The target is a eukaryotic peptide-methionine (R)-S-oxide reductase.

Target sequence: MSSQTTNNNQTQSTVHVQKTEEEWRQELSPERYHILREKGTEMAGTGKYERHKDTGTYLCGACNAELYKSEHKFSSGCGWPAFYDALPNAVSRNVDTSHGMKRTEITCSNCGGHLGHVFQGEGWKFTPADERHCVNSLSLKFQKPDGTVDDSV

Starting binder sequence: MTPFQEIKAIAEELLNNFDPKKVPMSILMEIYWNILENTKEYKKYLTKEELKELEKLIKKIKKKYFE

The predicted pose of the binder on its target:
């Protein structure tokens, strides 16, 4: 049984939002574009959501897809927002060999925006998965329970 | 705070206030790489003296944790 698209014989991307980099550059602030599209990393300890504890939902800063719930956020001491779990199918994992060390990049499954990295086996005993999603604040927006979204950087 | 002050504060925190027995090495490495990347990215906003100071801190961090 074929899973190929009918347009050609090539395998299609799993990214659902199809925008050009020019379109993304127009829609995103320069700071968000640098992080989400150019795979930058915000300065440790400076991010808006690093110590943020409000109840709500963290959205992709580019496409507004729901990525993380506040109850999965924890304090890791790393200098970035940390989550021990993501919403189902919300993030994708990619091998990253930059800096001479193999890391696992996490990206938004909906648009491919760079979020950060996930680390496994660090000894976080409060969750059986023992994972830390280390996410840039600039990759995120925050949605309050009443639906209000803070889009400020 | 200026980019220099922010990078310096993180570098000094890593040198002086982290206990490598209590903090995963992956977190230490993550912060170290972030210091390197931001020193490079914000270089045009640093004086020669500020850059030398950050490079000295970076060398101390590498020697303390990664050599």
């Amino acid at each position: 049984m074929s899973s190929q698209t009918t347009n050609n014989n090539q395998t299609q991307s799993t990214v659902h939002v199809q925008k050009t980099e020019e379109e993304w550059r127009q829609e995103l602030s320069p700071e968000r574009y640098h992080i989400l599209r150019e795979k930058g990393t915000e300065m440790a300890g400076t991010g808006k959501y690093e110590r943020h504890k409000d109840t709500g939902t963290y959205l992709c800063g580019a496409c507004n897809a729901e990525l993380y719930k506040s109850e999965h956020k924890f304090s890791s001491g790393c200098g970035w927002p940390a989550f021990y779990d993501a919403l189902p199918n919300a993030v994708s994992r990619n091998v990253d060999t930059s800096h001479g060390m193999k890391r696992t990049e996490i990206t938004c499954s909906n648009c491919g925006g760079h979020l950060g990295h996930v680390f496994q086996g660090e000894g976080w005993k409060f969750t059986p998965a023992d994972e830390r999603h280390c996410v840039n604040s600039l990759s995120l927006k925050f949605q309050k329970p009443d639906g209000t979204v803070d889009d400020s950087v | 705070m200026t980019p220099f002050q922010e990078i310096k504060a993180i570098a000094e925190e890593l040198l002086n206030n982290f206990d490598p027995k209590k903090v995963p090495m992956s977190i230490l490495m993550e912060i170290y790489w972030n210091i390197l990347e931001n020193t490079k990215e914000y270089k045009k906003y640093l004086t020669k003296e500020e850059l030398k100071e950050l490079e000295k801190l970076i060398k101390k961090i590498k020697k303390k944790y990664f050599e």

Every structure and binding outcome described here comes from computation, not from experiment.

The first variant, E30W, is strongly disfavored by the calculation relative to the starting design. Binder E30, on helix 2, forms a salt bridge with target R132 and lies against target W80, F119 and C134. With tryptophan there, the binder cannot be placed on the target with confidence. The edit removes the negative charge and adds a bulky ring to a spot already lined with aromatics, and either change could be responsible. The starting design remains the incumbent, the best design so far and the base for the next edit.

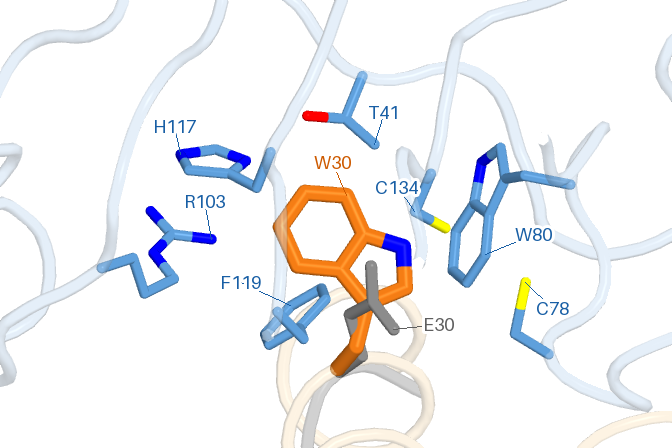
E30W is shown with the old side chain in gray, the new one in orange and target residues, including W80, F119 and C134, in blue. In every panel, a dashed line is a polar contact in that particular model; the text follows the consensus of the predictions, so the two can differ.

With I27E, predicted binding is reduced. Binder I27, a turn earlier on helix 2, rests against target S76, C78, W124 and R132, whereas the glutamate variant yields no reliable model of the complex. A nearby arginine might seem to invite an acid, but the result suggests that this spot needs nonpolar packing. Partly burying a carboxylate means stripping away its water, which is costly unless a partner is precisely placed.

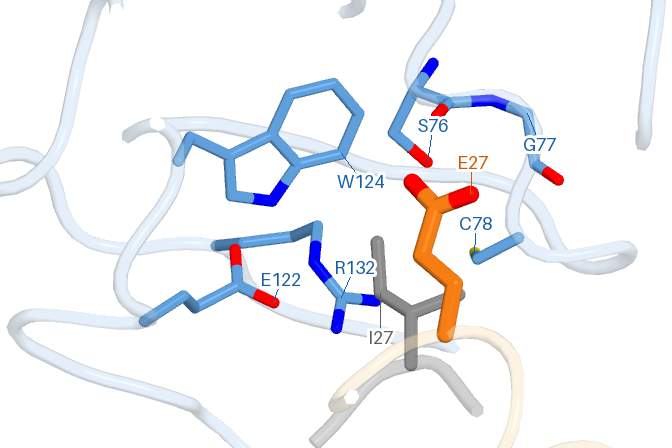
I27E is shown among target S76, C78, W124 and R132.

The combination of S26F, M29I and E37F, all on helix 2, is computed to be highly unfavorable. In the incumbent, S26 hydrogen-bonds to target E122 and touches target F119, M29 only grazes target M101, and E37 both packs against and hydrogen-bonds to target H99. The variant's position on the target is uncertain. Phenylalanine can supply neither side-chain hydrogen bond and needs far more room than serine, but the loss cannot be assigned to any single edit.

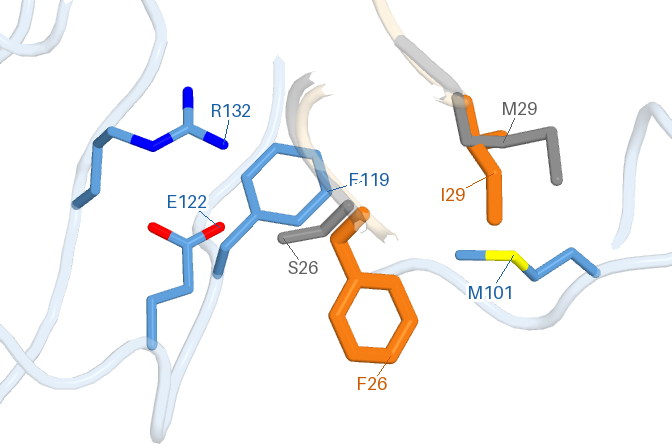
S26F and M29I are laid onto the earlier design's pose, beside target M101, F119, E122 and R132.

Making E30H, I31T and E37G together sharply reduces predicted binding. No dependable complex emerges, so only the old contacts offer clues. Histidine lacks the charge that pairs binder E30 with target R132, threonine offers less nonpolar surface than I31 does to target C78, and glycine has no side chain to reach target H99. Glycine also tends to destabilize a helix. Any of these effects may contribute, and the incumbent stays.

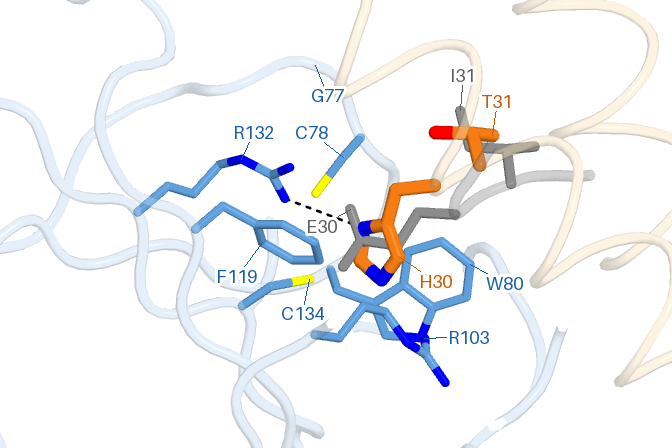
E30H and I31T appear with target C78, W80, F119, R132 and C134.

E37R on its own is disfavored by the calculation. The binder's glutamate hydrogen-bonds to target H99 and lies against it, while the arginine variant has no well-defined binding mode. Arginine reverses the charge and replaces a hydrogen-bond acceptor with a longer donor, so a reasonable inference is that this part of the target prefers an acceptor with glutamate's reach.

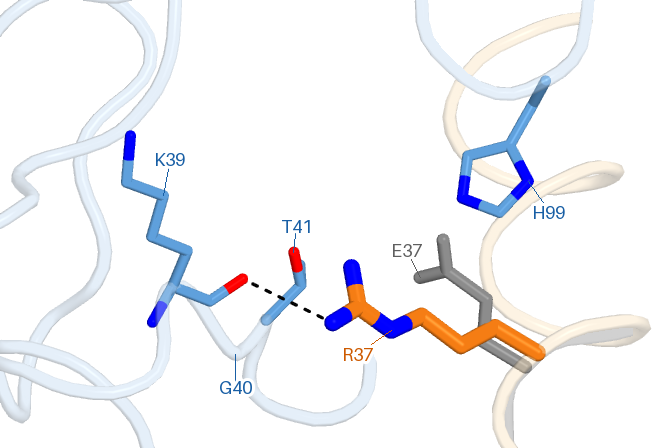
E37R is drawn near target K39, G40, T41 and H99.

The next variant, I27L, is computed to be unfavorable. Isoleucine's contacts with target S76, C78, W124 and R132 give way to a model too uncertain to interpret. Leucine has the same size and much the same hydrophobicity, but it branches one carbon farther from the backbone. Taken with I27E, this suggests that binder position 27 depends on shape as well as nonpolar character.

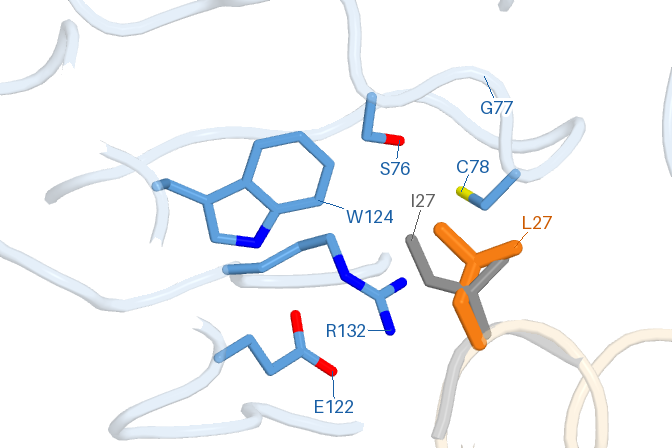
I27L is shown with target S76, C78, W124 and R132 around it.

For I10W, N34W and E41Q together, predicted binding is greatly reduced. Binder I10, on helix 1, touches target A44. On helix 2, N34 hydrogen-bonds to the backbone of target E42 and A44 while contacting target M43, A44 and W80, and E41 hydrogen-bonds to target H34. The calculation finds no convincing placement for the variant. Two tryptophans directed at the region around target A44 could well crowd it, although their effects cannot be separated from each other or from that of E41Q.

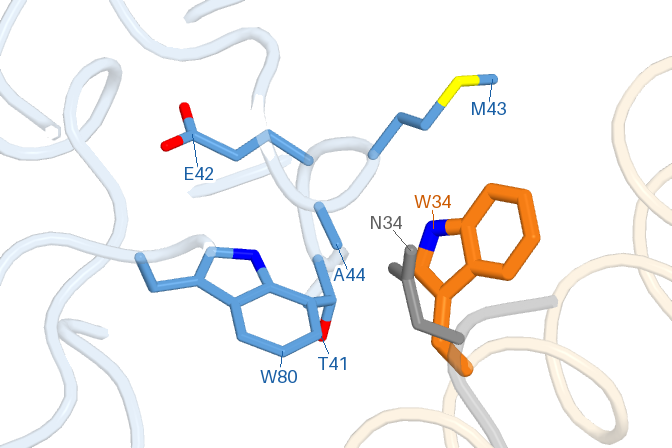
N34W is shown beside target T41, E42, M43, A44 and W80.

With I31R, predicted binding is improved. The isoleucine, in the middle of binder helix 2, simply touches target C78. Arginine keeps that contact and adds hydrogen bonds to the backbone of target G77 and C78. This glycine-rich loop offers backbone carbonyls with little side-chain cover, which probably suits a residue that has a long aliphatic stem for packing and hydrogen-bond donors at its tip. The variant becomes the incumbent, and R31 is carried forward.

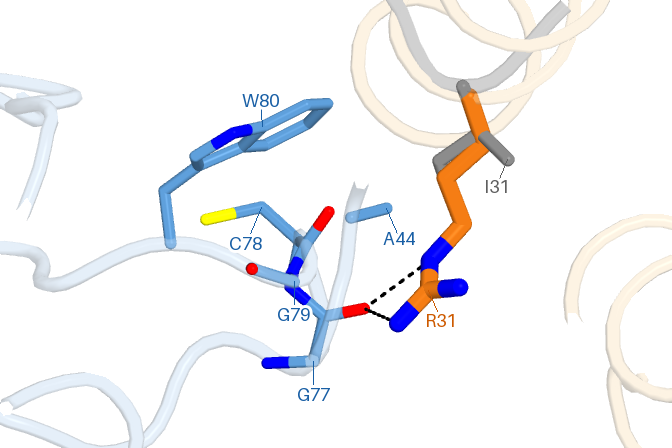
I31R is drawn with target G77, C78, G79 and W80.

Y42F leaves predicted binding essentially unchanged. At this position on binder helix 2, tyrosine and phenylalanine both lie against target M43. The ring apparently provides the contact, as is common between aromatic side chains and methionine, and the hydroxyl seems to add little. The incumbent keeps Y42.

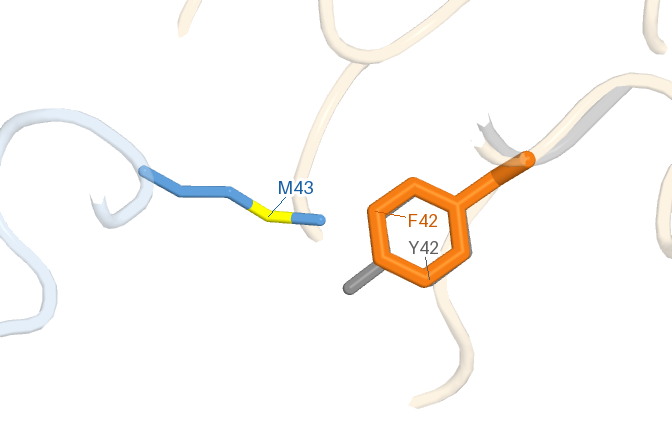
Y42F appears next to target M43.

A variant carrying I7W, E30I and R31H is heavily disfavored by the calculation. In the incumbent, I7 on helix 1 contacts target M43, E30 pairs with target R132 beside W80 and F119, and R31 reaches the backbone of target G77 and C78. The new side chains have no trustworthy modelled contacts. Isoleucine cannot form the salt bridge, histidine is shorter than arginine, and tryptophan may crowd target M43. The outcome agrees with the other replacements of E30, but it does not isolate that edit.

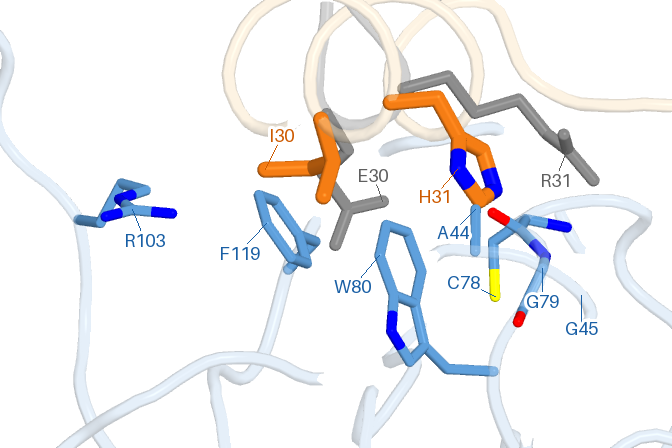
R31H and E30I are overlaid on the earlier design's pose, with target C78, G79, W80, R103 and F119.

I27W reduces predicted binding. The tryptophan lies against target G77 and C78, giving up the contacts that isoleucine makes with target S76, W124 and R132. Binder R31, one turn along the helix, is affected too: it gains a contact with target W80 but loses its hydrogen bond to the backbone of G77. The large ring seems unable to sit where isoleucine does and may displace its neighbor. I27 stays, having now outranked an acid, an isomer and a large aromatic.

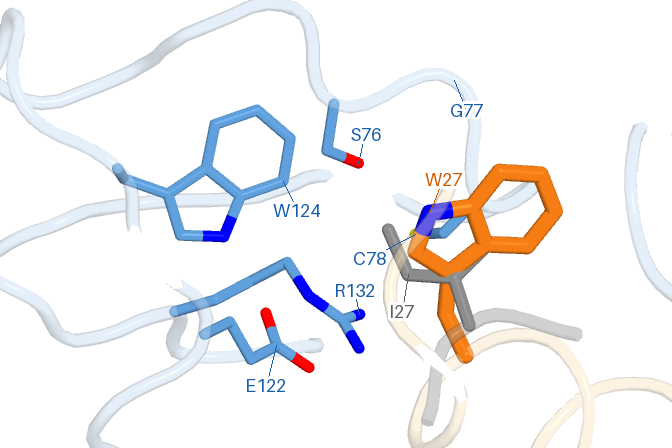
I27W is shown among target S76, G77, C78, W124 and R132.

R31Q is computed to be strongly unfavorable. Binder R31 packs against target C78 and hydrogen-bonds to the backbone there and at G77, and with glutamine in its place the complex is no longer predicted with confidence. Glutamine can also donate hydrogen bonds, so that ability alone is apparently insufficient. Arginine's extra length, its positive charge or both may be what suits this loop.

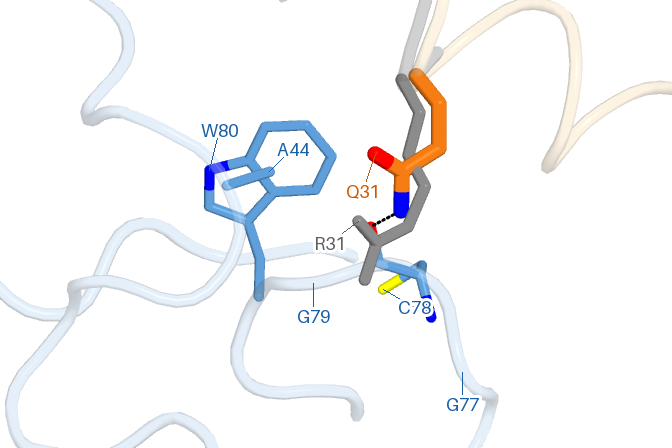
R31Q is drawn beside target G77, C78, G79 and W80.

Under R31S, predicted binding is greatly reduced. No credible bound arrangement is found, and serine is probably too short either to reach the target backbone at G77 and C78 or to cover the cysteine. The starting isoleucine does support a modelled complex through packing alone, which suggests that binder position 31 needs some nonpolar surface as well as benefiting from arginine's polar tip. R31 is retained.

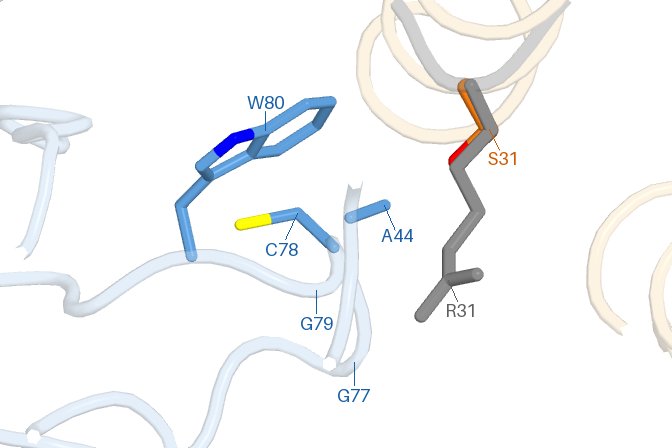
R31S appears with target G77, C78, G79 and W80.

The calculation strongly disfavors P24A. Binder P24 lies in the loop leading into helix 2 and touches target E122, and the alanine variant cannot be positioned reliably. That modest contact does not explain so large an effect. Proline restricts the backbone, so it may help set the start of the helix that carries S26, I27 and E30, but this is conjecture.

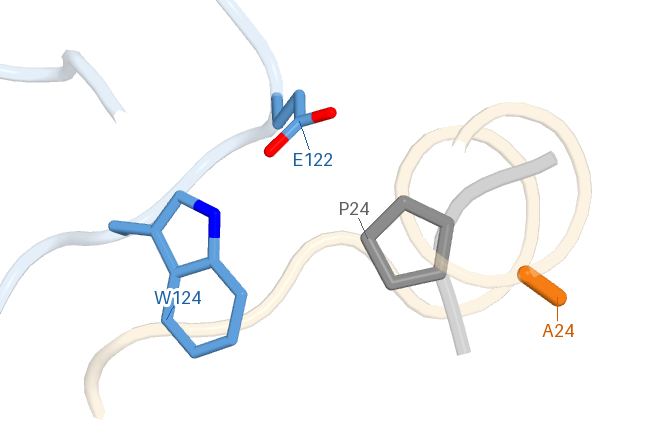
P24A is shown near target E122 and W124.

The calculation strongly favors E41Y. Binder E41, toward the far end of helix 2, hydrogen-bonds to target H34, and tyrosine packs against that histidine instead. An aromatic ring offers the imidazole a broad surface, plausibly worth more than a hydrogen bond for which water competes. Contacts also change elsewhere: binder R31 gains packing against target W80, binder N38 gains a hydrogen bond to the backbone of target T41, and binder I27 loses touch with target S76 and W124. Some of the benefit may therefore come from a small shift of the whole helix. This variant, with R31 and Y41, becomes the incumbent.

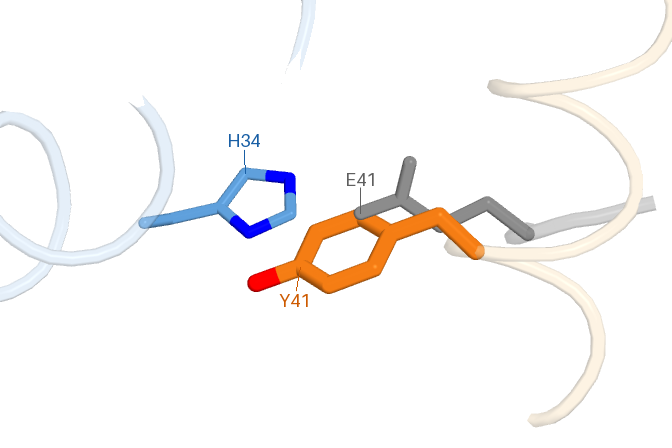
E41Y is drawn next to target H34.

Together, I10L, W33I and N34M are computed to be favorable. On helix 1, L10 keeps the contacts that I10 has in the incumbent with target M43 and A44. On helix 2, I33 retains tryptophan's contacts with target H99 and M101 and also meets R103. Binder M34 gives up asparagine's hydrogen bonds to the backbone of target E42 and A44, continues to pack against target M43 and W80, and extends that packing to T41 and A44. Elsewhere, binder M29 now touches target R103, binder Y32 touches target M101, and binder E37 gains a hydrogen bond to target T41.

A flexible nonpolar side chain at position 34 and a smaller one at 33 may let the helix settle more closely, though no edit can be credited individually. The result does show that the hydrogen bonds of N34 are dispensable in this setting, which makes bulk a more plausible concern for the earlier N34W. All three edits pass into the new incumbent.

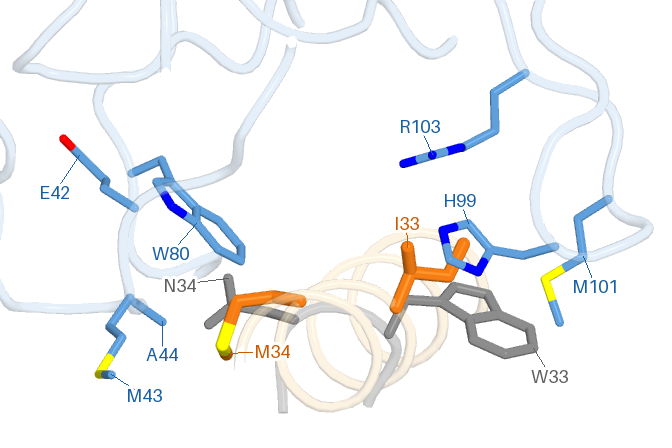
N34M and W33I are shown with target M43, A44, W80, H99, M101 and R103.

With E6K, predicted binding is about the same. Glutamate and lysine at this helix 1 position both rest against target M43. Since reversing the charge makes little difference, the contact probably relies on the aliphatic stretch that the two side chains share. The incumbent keeps E6.

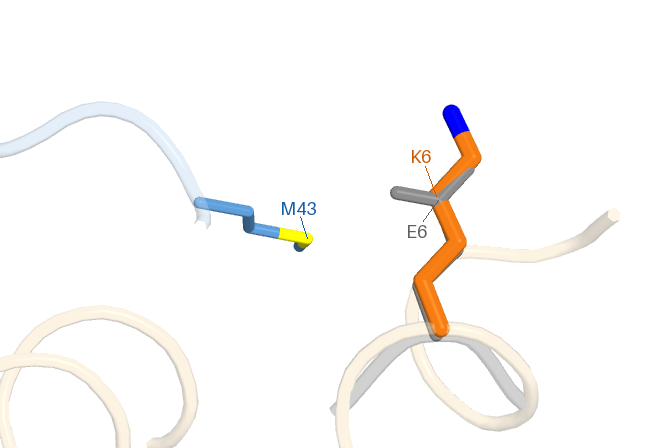
E6K appears beside target M43.

The best design overall is the starting binder with I10L, I31R, W33I, N34M and E41Y. Its predicted binding is greatly improved over the start, and its interface is modelled with confidence.

Final binder sequence: MTPFQEIKALAEELLNNFDPKKVPMSILMERYIMILENTKYYKKYLTKEELKELEKLIKKIKKKYFE

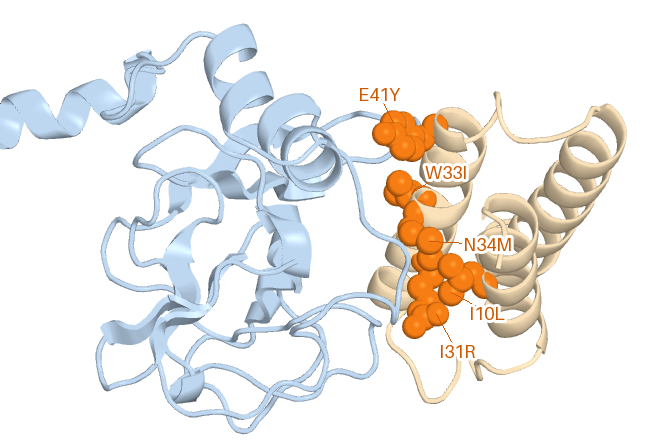
The whole final complex is shown with the target in pale blue, the binder in pale orange and the side chains that differ from the start as orange spheres.

The predictions favor a binder whose helix 2 carries most of the interface, with a distinct kind of side chain at each key position. At 27 they prefer isoleucine, compact and beta-branched, against target C78 and R132. At 30 they prefer glutamate, paired with target R132 amid W80, F119 and C134. Arginine at 31 reaches the backbone of target C78 and lies against W80, and tyrosine at 41 gives target H34 an aromatic partner. Glutamate at 37 hydrogen-bonds to target H99 and T41, and proline is preferred to alanine at 24, just ahead of the helix. Each of these preferences rests on at least one single-edit comparison.

Medium-sized nonpolar residues at binder positions 10, 33 and 34 are favored as a group, with L10 and M34 covering target M43 and A44, and I33 meeting target H99, M101 and R103. Binder S26 keeps its hydrogen bond to target E122, though it is never varied alone. Around target M43 there is some freedom, since the calculation tolerates either charge at binder position 6 and either tyrosine or phenylalanine at 42.

The predictions argue against giving up the acids at binder positions 30 and 37, shortening the arginine at 31, or treating leucine as interchangeable with isoleucine at 27. They also argue against adding bulk for its own sake: every variant that introduces a tryptophan is disfavored, alone or in combination, and the only added aromatic ring computed to help is the one facing target H34.